A minibinder against a Uma2 family endonuclease

The starting design is a helical minibinder of 94 residues that lays its second helix, the following loop and part of its third helix against a Uma2 family endonuclease from Chloroflexota. All structures and binding effects here are model predictions, and experiments might show something different.

The target sequence: MAIPATTPRLTADDLLQMPDDGHRYELDCGELVQLPMSSFNSSRIAVRISSAMYAFVNARGLGYIAGADGAYILKRDPDVVRVPDVSFVRAERMPPEEQWSRFLDLAPDLAVEVISPSDTVRDSLDKVREYLDAGVQLVWVVQPSRRMVTVYYPDRTARLYYDDATLDGGDILPGFTLPVADIFA

The starting binder: MSEEEKEKEKEKLYEKLVKWLRRILKRLGEGDEDKVLWLIDFLDILEVMKFPISEENAEEFMERLKKVAKEFGVDEEEVEEFEKLLKKFIKKQK

The predicted pose of the binder on its target:
Amino acid sequence: MAIPATTPRLTADDLLQMPDDGHRYELDCGELVQLPMSSFNSSRIAVRISSAMYAFVNARGLGYIAGADGAYILKRDPDVVRVPDVSFVRAERMPPEEQWSRFLDLAPDLAVEVISPSDTVRDSLDKVREYLDAGVQLVWVVQPSRRMVTVYYPDRTARLYYDDATLDGGDILPGFTLPVADIFA
Amino acid sequence: MSEEEKEKEKEKLYEKLVKWLRRILKRLGEGDEDKVLWLIDFLDILEVMKFPISEENAEEFMERLKKVAKEFGVDEEEVEEFEKLLKKFIKKQK
Repeated sequence: MAIPATTPRLTADDLLQMPDDGHRYELDCGELVQLPMSSFNSSRIAVRISSAMYAFVNARGLGYIAGADGAYILKRDPDVVRVPDVSFVRAERMPPEEQWSRFLDLAPDLAVEVISPSDTVRDSLDKVREYLDAGVQLVWVVQPSRRMVTVYYPDRTARLYYDDATLDGGDILPGFTLPVADIFA
Repeated sequence: MSEEEKEKEKEKLYEKLVKWLRRILKRLGEGDEDKVLWLIDFLDILEVMKFPISEENAEEFMERLKKVAKEFGVDEEEVEEFEKLLKKFIKKQK
């Protein structure tokens, strides 16, 4: 007889109310997924991206940048909660400020994932599809070992940016550019 | 051709691309870790190609692959075989 494996499906509120055990988590359709620790290099790369984006966004009042601990509820019933390494939300899409102490119940306009050597590209593609399904307009997947960035679009196409190329912000960050080499400098 | 048949043909082309790279990896990777690491990078980029990419990106990929293949002594005819497969695969993604 096979014993069925059942786990309680958690909600975003359940995750928010969990006691702090020193780990970070996401929800994958109600299933708790522990996030791995970031390396110094992946954290450094995320900071370089977020700093460049913040400088551009803040000077123009375009919206808000969050770092690696900003969580988004992308789907409900079952709940999907994702915590990208960098994210941007347009100012006009932000909920009232009293809701900012919780997870945002929206998809960011741009999400950045910096993959570690222990991550597979295939695993990142599932998360990319989730972001795009939720309405994210640009998904950046950064591969430090290859010194490249792949950008995924809502029409389900992708564009590869090698280290001699320059990223752009498309319509959501108009005029923003970031040389790929600067991310890894 | 039905959508199911188109999808199966794309999967077959993708598998041929992966098989080609794995064959080259096996041949070059015995005793040379640096060559193995370079070719593994191309396998990971093929995972990206599960999303349609532009012909420009496919050309950039091929330029990079040809450079590495030449450096590692891979036969030009084999590389041309891969390029034909890749172009066919990219066309099928439209």

On the binder's second helix, Asp41 and Asp44 form salt bridges with target Arg146, while Ile45 and Val48 rest on the target's strands. In the loop, binder Phe51 sits between a target helix and those strands, and Pro52 makes a backbone hydrogen bond with target Ala158. The third helix contributes Asn57 and Arg64.

The first trial is N57Q. Binder Asn57 lies against target Arg159 and Leu160 and hydrogen bonds to the Leu160 backbone. Predicted binding is much weaker than for the starting design. Glutamine keeps the same contacts, so they do not explain the loss, though its extra methylene may be awkward to accommodate.

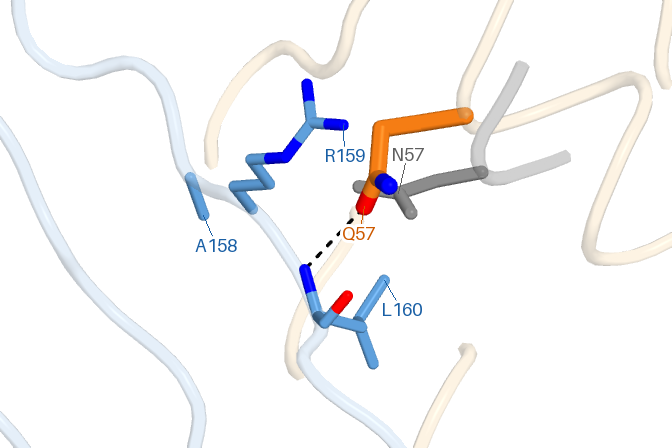
N57Q, with the old side chain in gray, the new one in orange, and target Ala158, Arg159 and Leu160 in blue. Here and below, any dashes link polar atoms that lie close in one sampled model; the text counts only contacts that most of the models share.

Next, V48I enlarges a second-helix valine that touches target Thr150, Tyr152 and Leu160. The variant scores above the starting design and becomes the running best. Ile48 retains only Tyr152, so its own contacts do not account for the gain. Isoleucine may suit the helix better or let its neighbors settle differently.

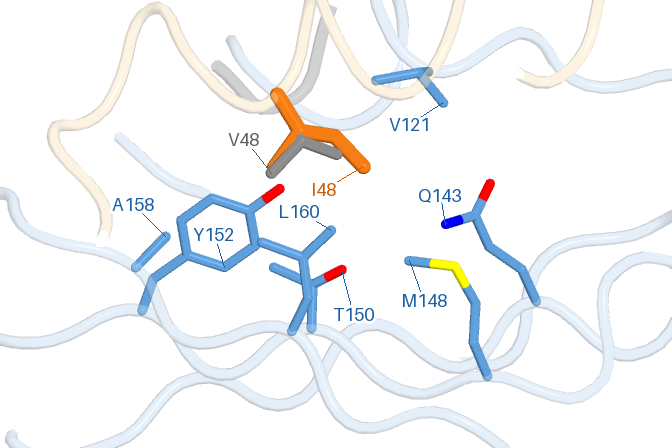
V48I among target residues including Thr150, Tyr152 and Leu160.

F89L changes a phenylalanine in the binder's fourth helix that has no steady contact with the target. Predicted binding is weaker. Leucine makes no lasting contact either, which suggests that the ring matters within the binder's own fold.

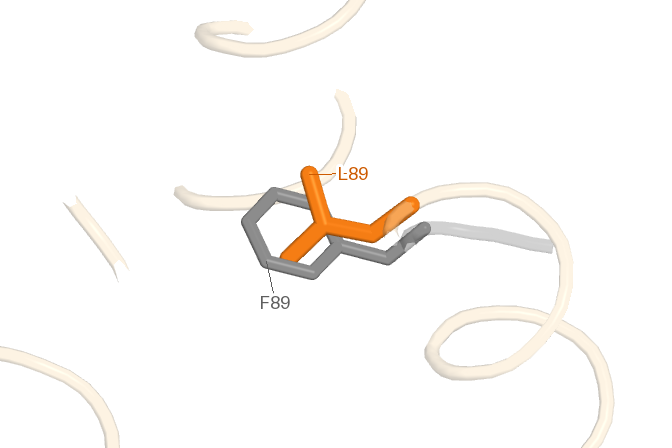
F89L, with no target residue near enough to draw.

E71K reverses the charge of a third-helix glutamate that lies outside the interface. The result is about level with the running best, and Glu71 stays. Lysine also remains clear of the target. Binder Ile45 loses its contact with target Met148, and binder Glu56 its salt bridge to target Arg159, apparently at little cost.

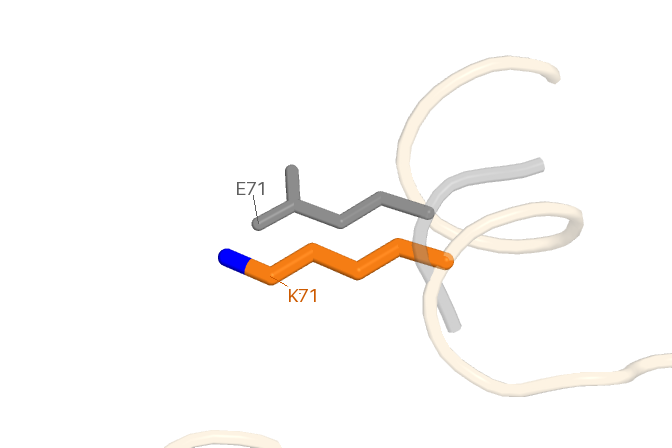
E71K, with no target residue within drawing range.

L46V shortens a second-helix leucine that makes no regular contact with the target. This scores far below the running best, and the binder can no longer be placed with confidence. A smaller, beta-branched side chain may undermine the helix that presents much of the binding surface.

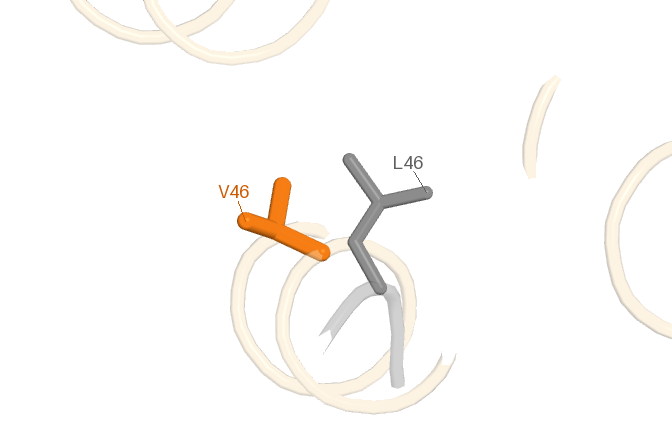
L46V laid onto the earlier design's pose, with no target residue nearby.

E47L removes a second-helix glutamate that, in the running best, touches target Val121 and pairs with Arg122. Predicted binding is stronger, and the substitution is carried forward with V48I. Leu47 itself has no steady target contact, but the binder shifts. Its Asp34 now meets target Ser145 and bridges to Arg146, and its Trp38 reaches Tyr162, while Asp41 and Asp44 give up some earlier packing. The benefit probably comes from this reseating.

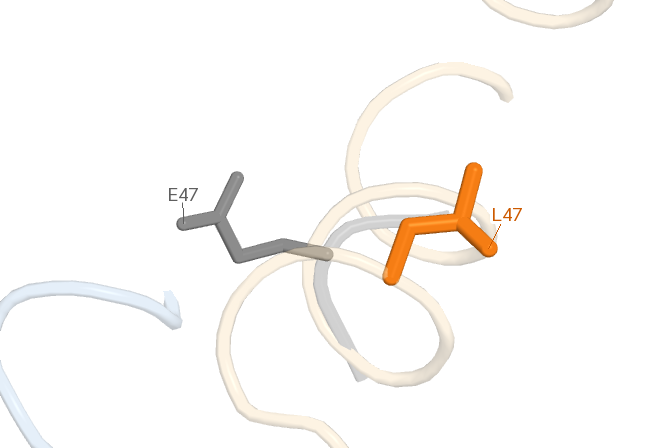
E47L, with the old binder laid onto the new pose and no target residue nearby.

D34E lengthens the binder aspartate that now lies against target Ser145 and forms a salt bridge with Arg146. The variant scores below the running best. Glu34 loses hold of the target, and the pose shifts, returning binder Asp44 to Arg146 and parting Trp38 from target Tyr162. The charge is unchanged, so reach seems to matter here.

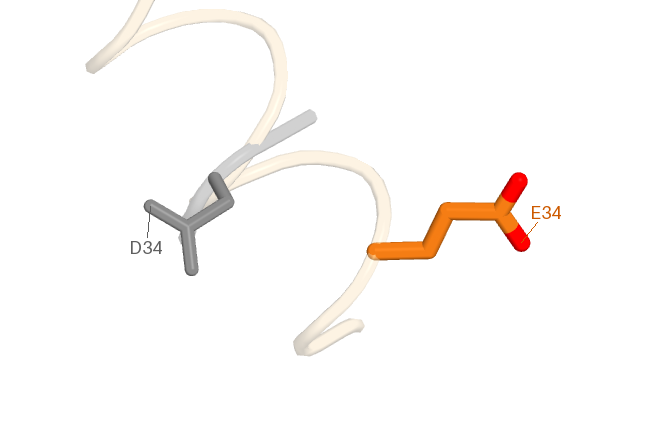
D34E, with the old binder overlaid on the new pose and no target residue in range.

One helical turn along, L37F replaces a leucine resting on target Arg146. Predicted binding weakens. Phenylalanine makes no persistent target contact, perhaps because its rigid ring cannot fit beside the arginine as leucine does.

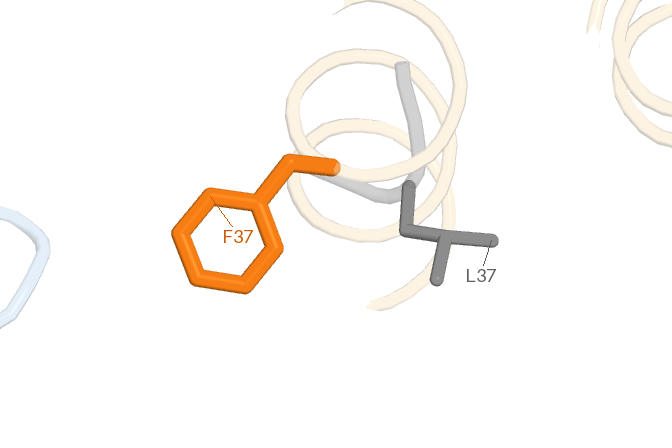
L37F, with the old binder superposed on the new pose and no target residue close by.

I48E puts an acid in place of the binder isoleucine, which in the current pose leans on target Arg122. It scores far below the running best. Glu48 forms no steady contact, even with that arginine, and the binder adopts a different pose. Since valine and isoleucine both engage the target, this position appears to prefer a nonpolar side chain.

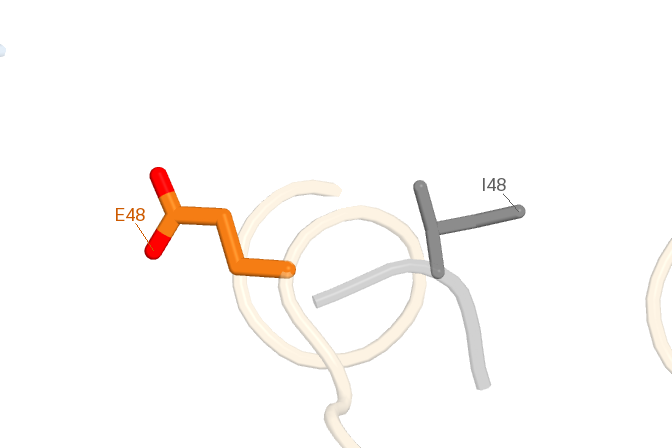
I48E, with the old binder laid onto the new pose and no target residue close enough to show.

D44E extends the second-helix aspartate that packs against target Arg122 and pairs with its charge. Here predicted binding is weaker. Glu44 only grazes target Val121 and Arg122, so the extra length probably carries the carboxylate out of position for the salt bridge.

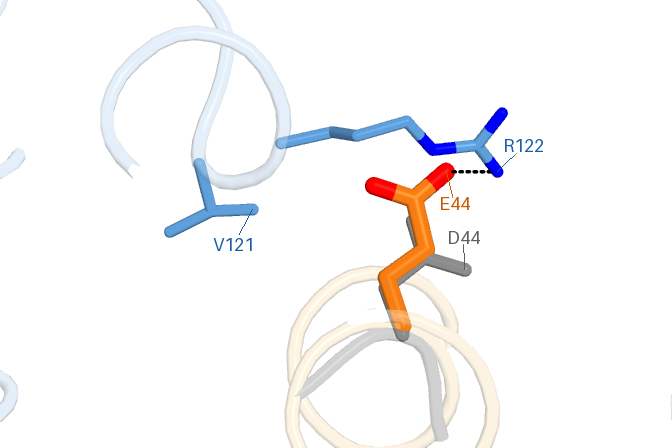
D44E beside target Val121 and Arg122.

In the binder's loop, P52Y replaces the proline that touches target Thr157 and shares a backbone hydrogen bond with Ala158. Predicted binding is much weaker. Tyrosine reaches further, adding target Leu125, Leu132, Tyr152 and Arg156, but the hydrogen bond disappears and the pose shifts, breaking the bridge from binder Asp34 to target Arg146. Proline likely holds the loop in a shape worth more than the added surface.

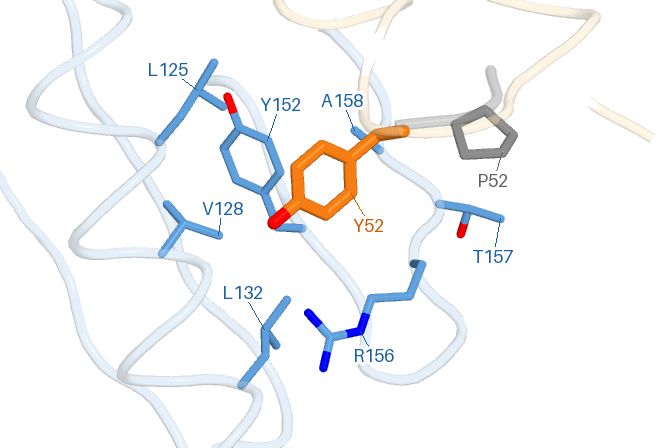
P52Y with target Leu125, Leu132, Tyr152, Thr157, Ala158 and their neighbors.

M49E alters a second-helix methionine nestled among target Val121, Arg122, Leu125 and Tyr152. The design falls far below the running best, and no reliable pose emerges. This pocket is mostly nonpolar, and stripping water from a carboxylate probably costs more than Arg122 could repay.

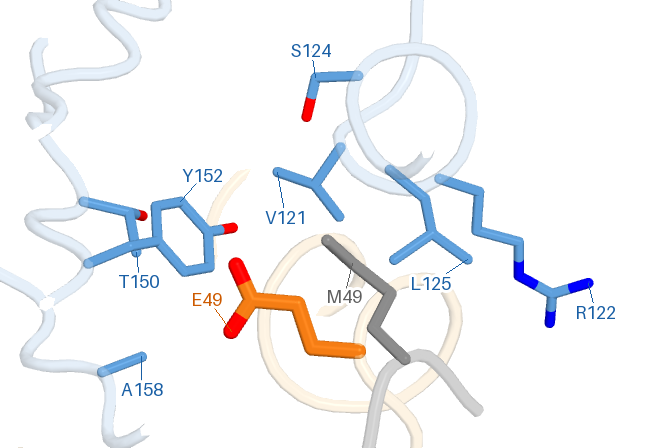
M49E laid onto the earlier design's pose, near target Val121, Arg122, Leu125 and Tyr152.

F61E replaces a third-helix phenylalanine that only brushes target Tyr162. Predicted binding weakens sharply. Glu61 actually touches target Leu160 and Tyr162 and hydrogen bonds to the latter, but the binder shifts, losing the Asp34 salt bridge and the contact of its Trp38 with Tyr162. The ring may support the helix packing that keeps those residues in place.

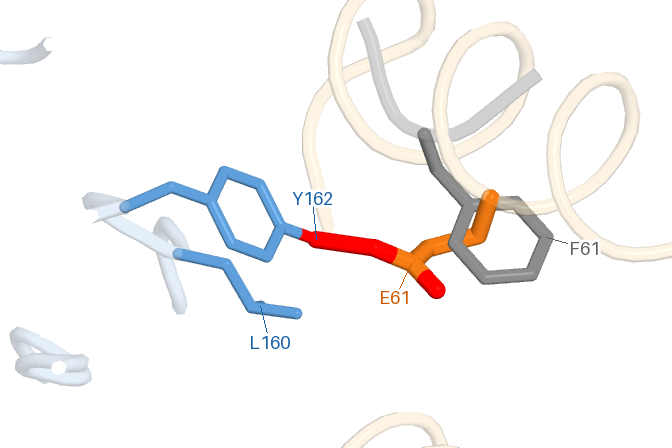
F61E next to target Leu160 and Tyr162.

M49T returns to the methionine lying against target Val121, Arg122, Leu125 and Tyr152. The variant scores far below the running best. Of those partners threonine keeps only Leu125, adding a backbone hydrogen bond to target Arg129, and binder Asp34 loses its salt bridge. Together with M49E, this suggests that the pocket needs both length and nonpolar character.

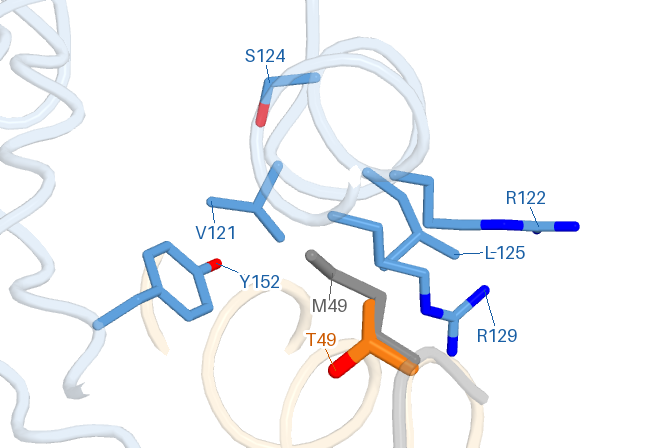
M49T with target Val121, Arg122, Ser124, Leu125, Arg129 and Tyr152.

F51V trims the loop phenylalanine that spans target Leu125, Val128 and Leu132 on the helix and Tyr152, Arg156, Thr157 and Ala158 on the strands. Weaker predicted binding follows. Valine holds only Tyr152, Thr157 and Ala158, and seems too short to reach the helical side of the groove.

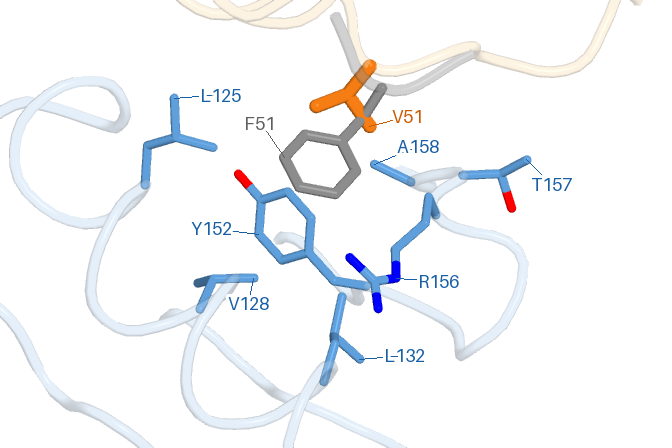
F51V amid target residues including Leu125, Val128, Leu132, Tyr152 and Ala158.

E60K reverses a third-helix charge that pairs with target Arg159. It scores far below the running best. Lys60 only skims target Asp164, binder Asn57 stops packing against Arg159, and the Asp34 salt bridge goes too. Trading attraction to Arg159 for repulsion is the likely cause.

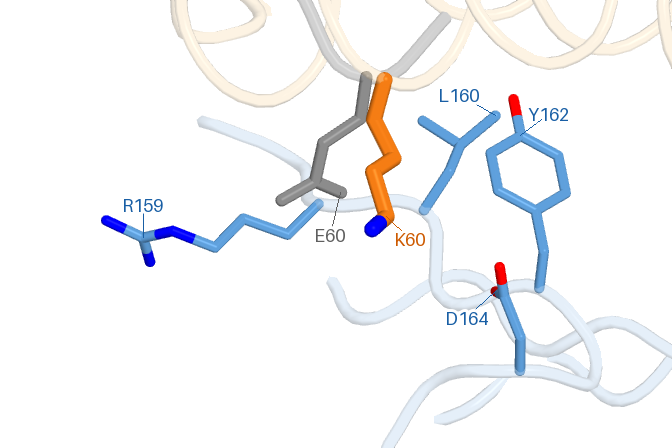
E60K near target Arg159, Leu160, Tyr162 and Asp164.

D44W puts a large aromatic residue in place of the binder aspartate paired with target Arg122. Predicted binding is far weaker. Tryptophan finds target Val121, Ser124, Val141 and Gln143, but the Arg122 bridge is gone, as is the one from binder Asp34 to target Arg146. As with D44E, the short acid's pairing appears to be what counts.

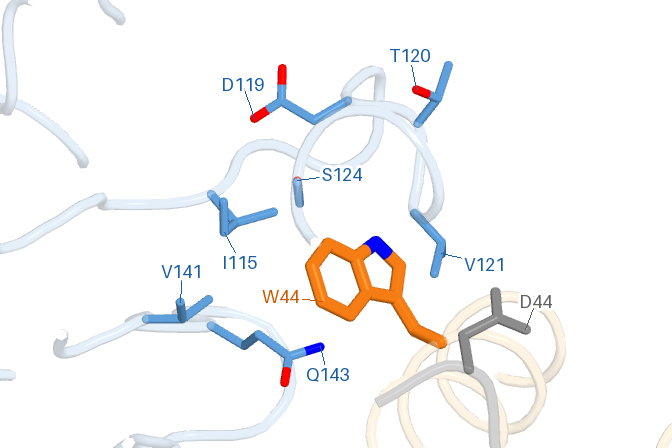
D44W, with the old binder laid onto the new pose, near target Val121, Ser124, Val141 and Gln143.

R64H changes a third-helix arginine that lies on target Tyr162 and forms a salt bridge with Asp164. The variant lands far below the running best. Histidine keeps Tyr162 but not Asp164, and binder Asp34 loses its bridge to target Arg146. Being shorter and mostly neutral, histidine probably cannot do both of the arginine's jobs.

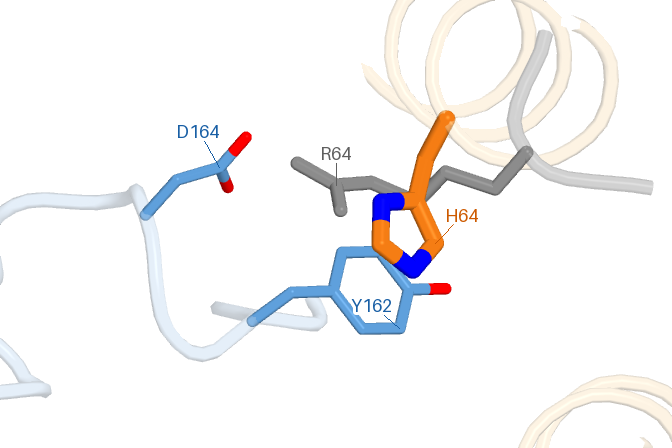
R64H beside target Tyr162 and Asp164.

The best design overall carries V48I and E47L. It scores far above the start, and its interface is predicted with confidence.

Its sequence: MSEEEKEKEKEKLYEKLVKWLRRILKRLGEGDEDKVLWLIDFLDILLIMKFPISEENAEEFMERLKKVAKEFGVDEEEVEEFEKLLKKFIKKQK

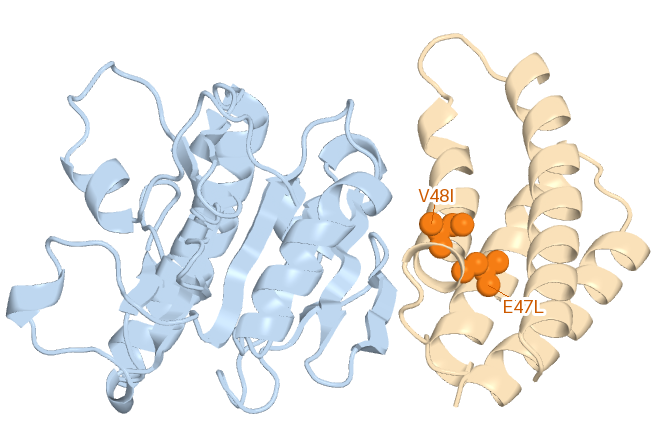
The final complex, with the target pale blue, the binder pale orange, and binder Leu47 and Ile48 as orange spheres.

Against this target, the predictions favor a nonpolar center. A long hydrophobic side chain at binder position 49 and an aromatic ring at 51 fill the space around target Leu125 and Tyr152, with binder Trp38, Phe42 and Ile45 covering the adjoining surface. Isoleucine is preferred at 48 and leucine at 47, the latter apparently for its effect on how the binder sits. Binder Pro52 and Asn57 supply hydrogen bonds to the target backbone at Ala158 and Leu160.

Around that center, the predictions favor complementary charges of suitable length: binder Asp34 and Asp41 for target Arg146, Asp44 for Arg122, Glu60 for Arg159, and Arg64 for Asp164. They disfavor longer acids at binder positions 34 and 44, a longer amide at 57, acids at 48 or 49, smaller residues at 49 or 51, and aromatic bulk at 37, 44 or 52, even where it adds contacts. Binder Leu46, Phe61 and Phe89 are also best kept, since they touch the target little or not at all yet probably support the fold that presents the interface.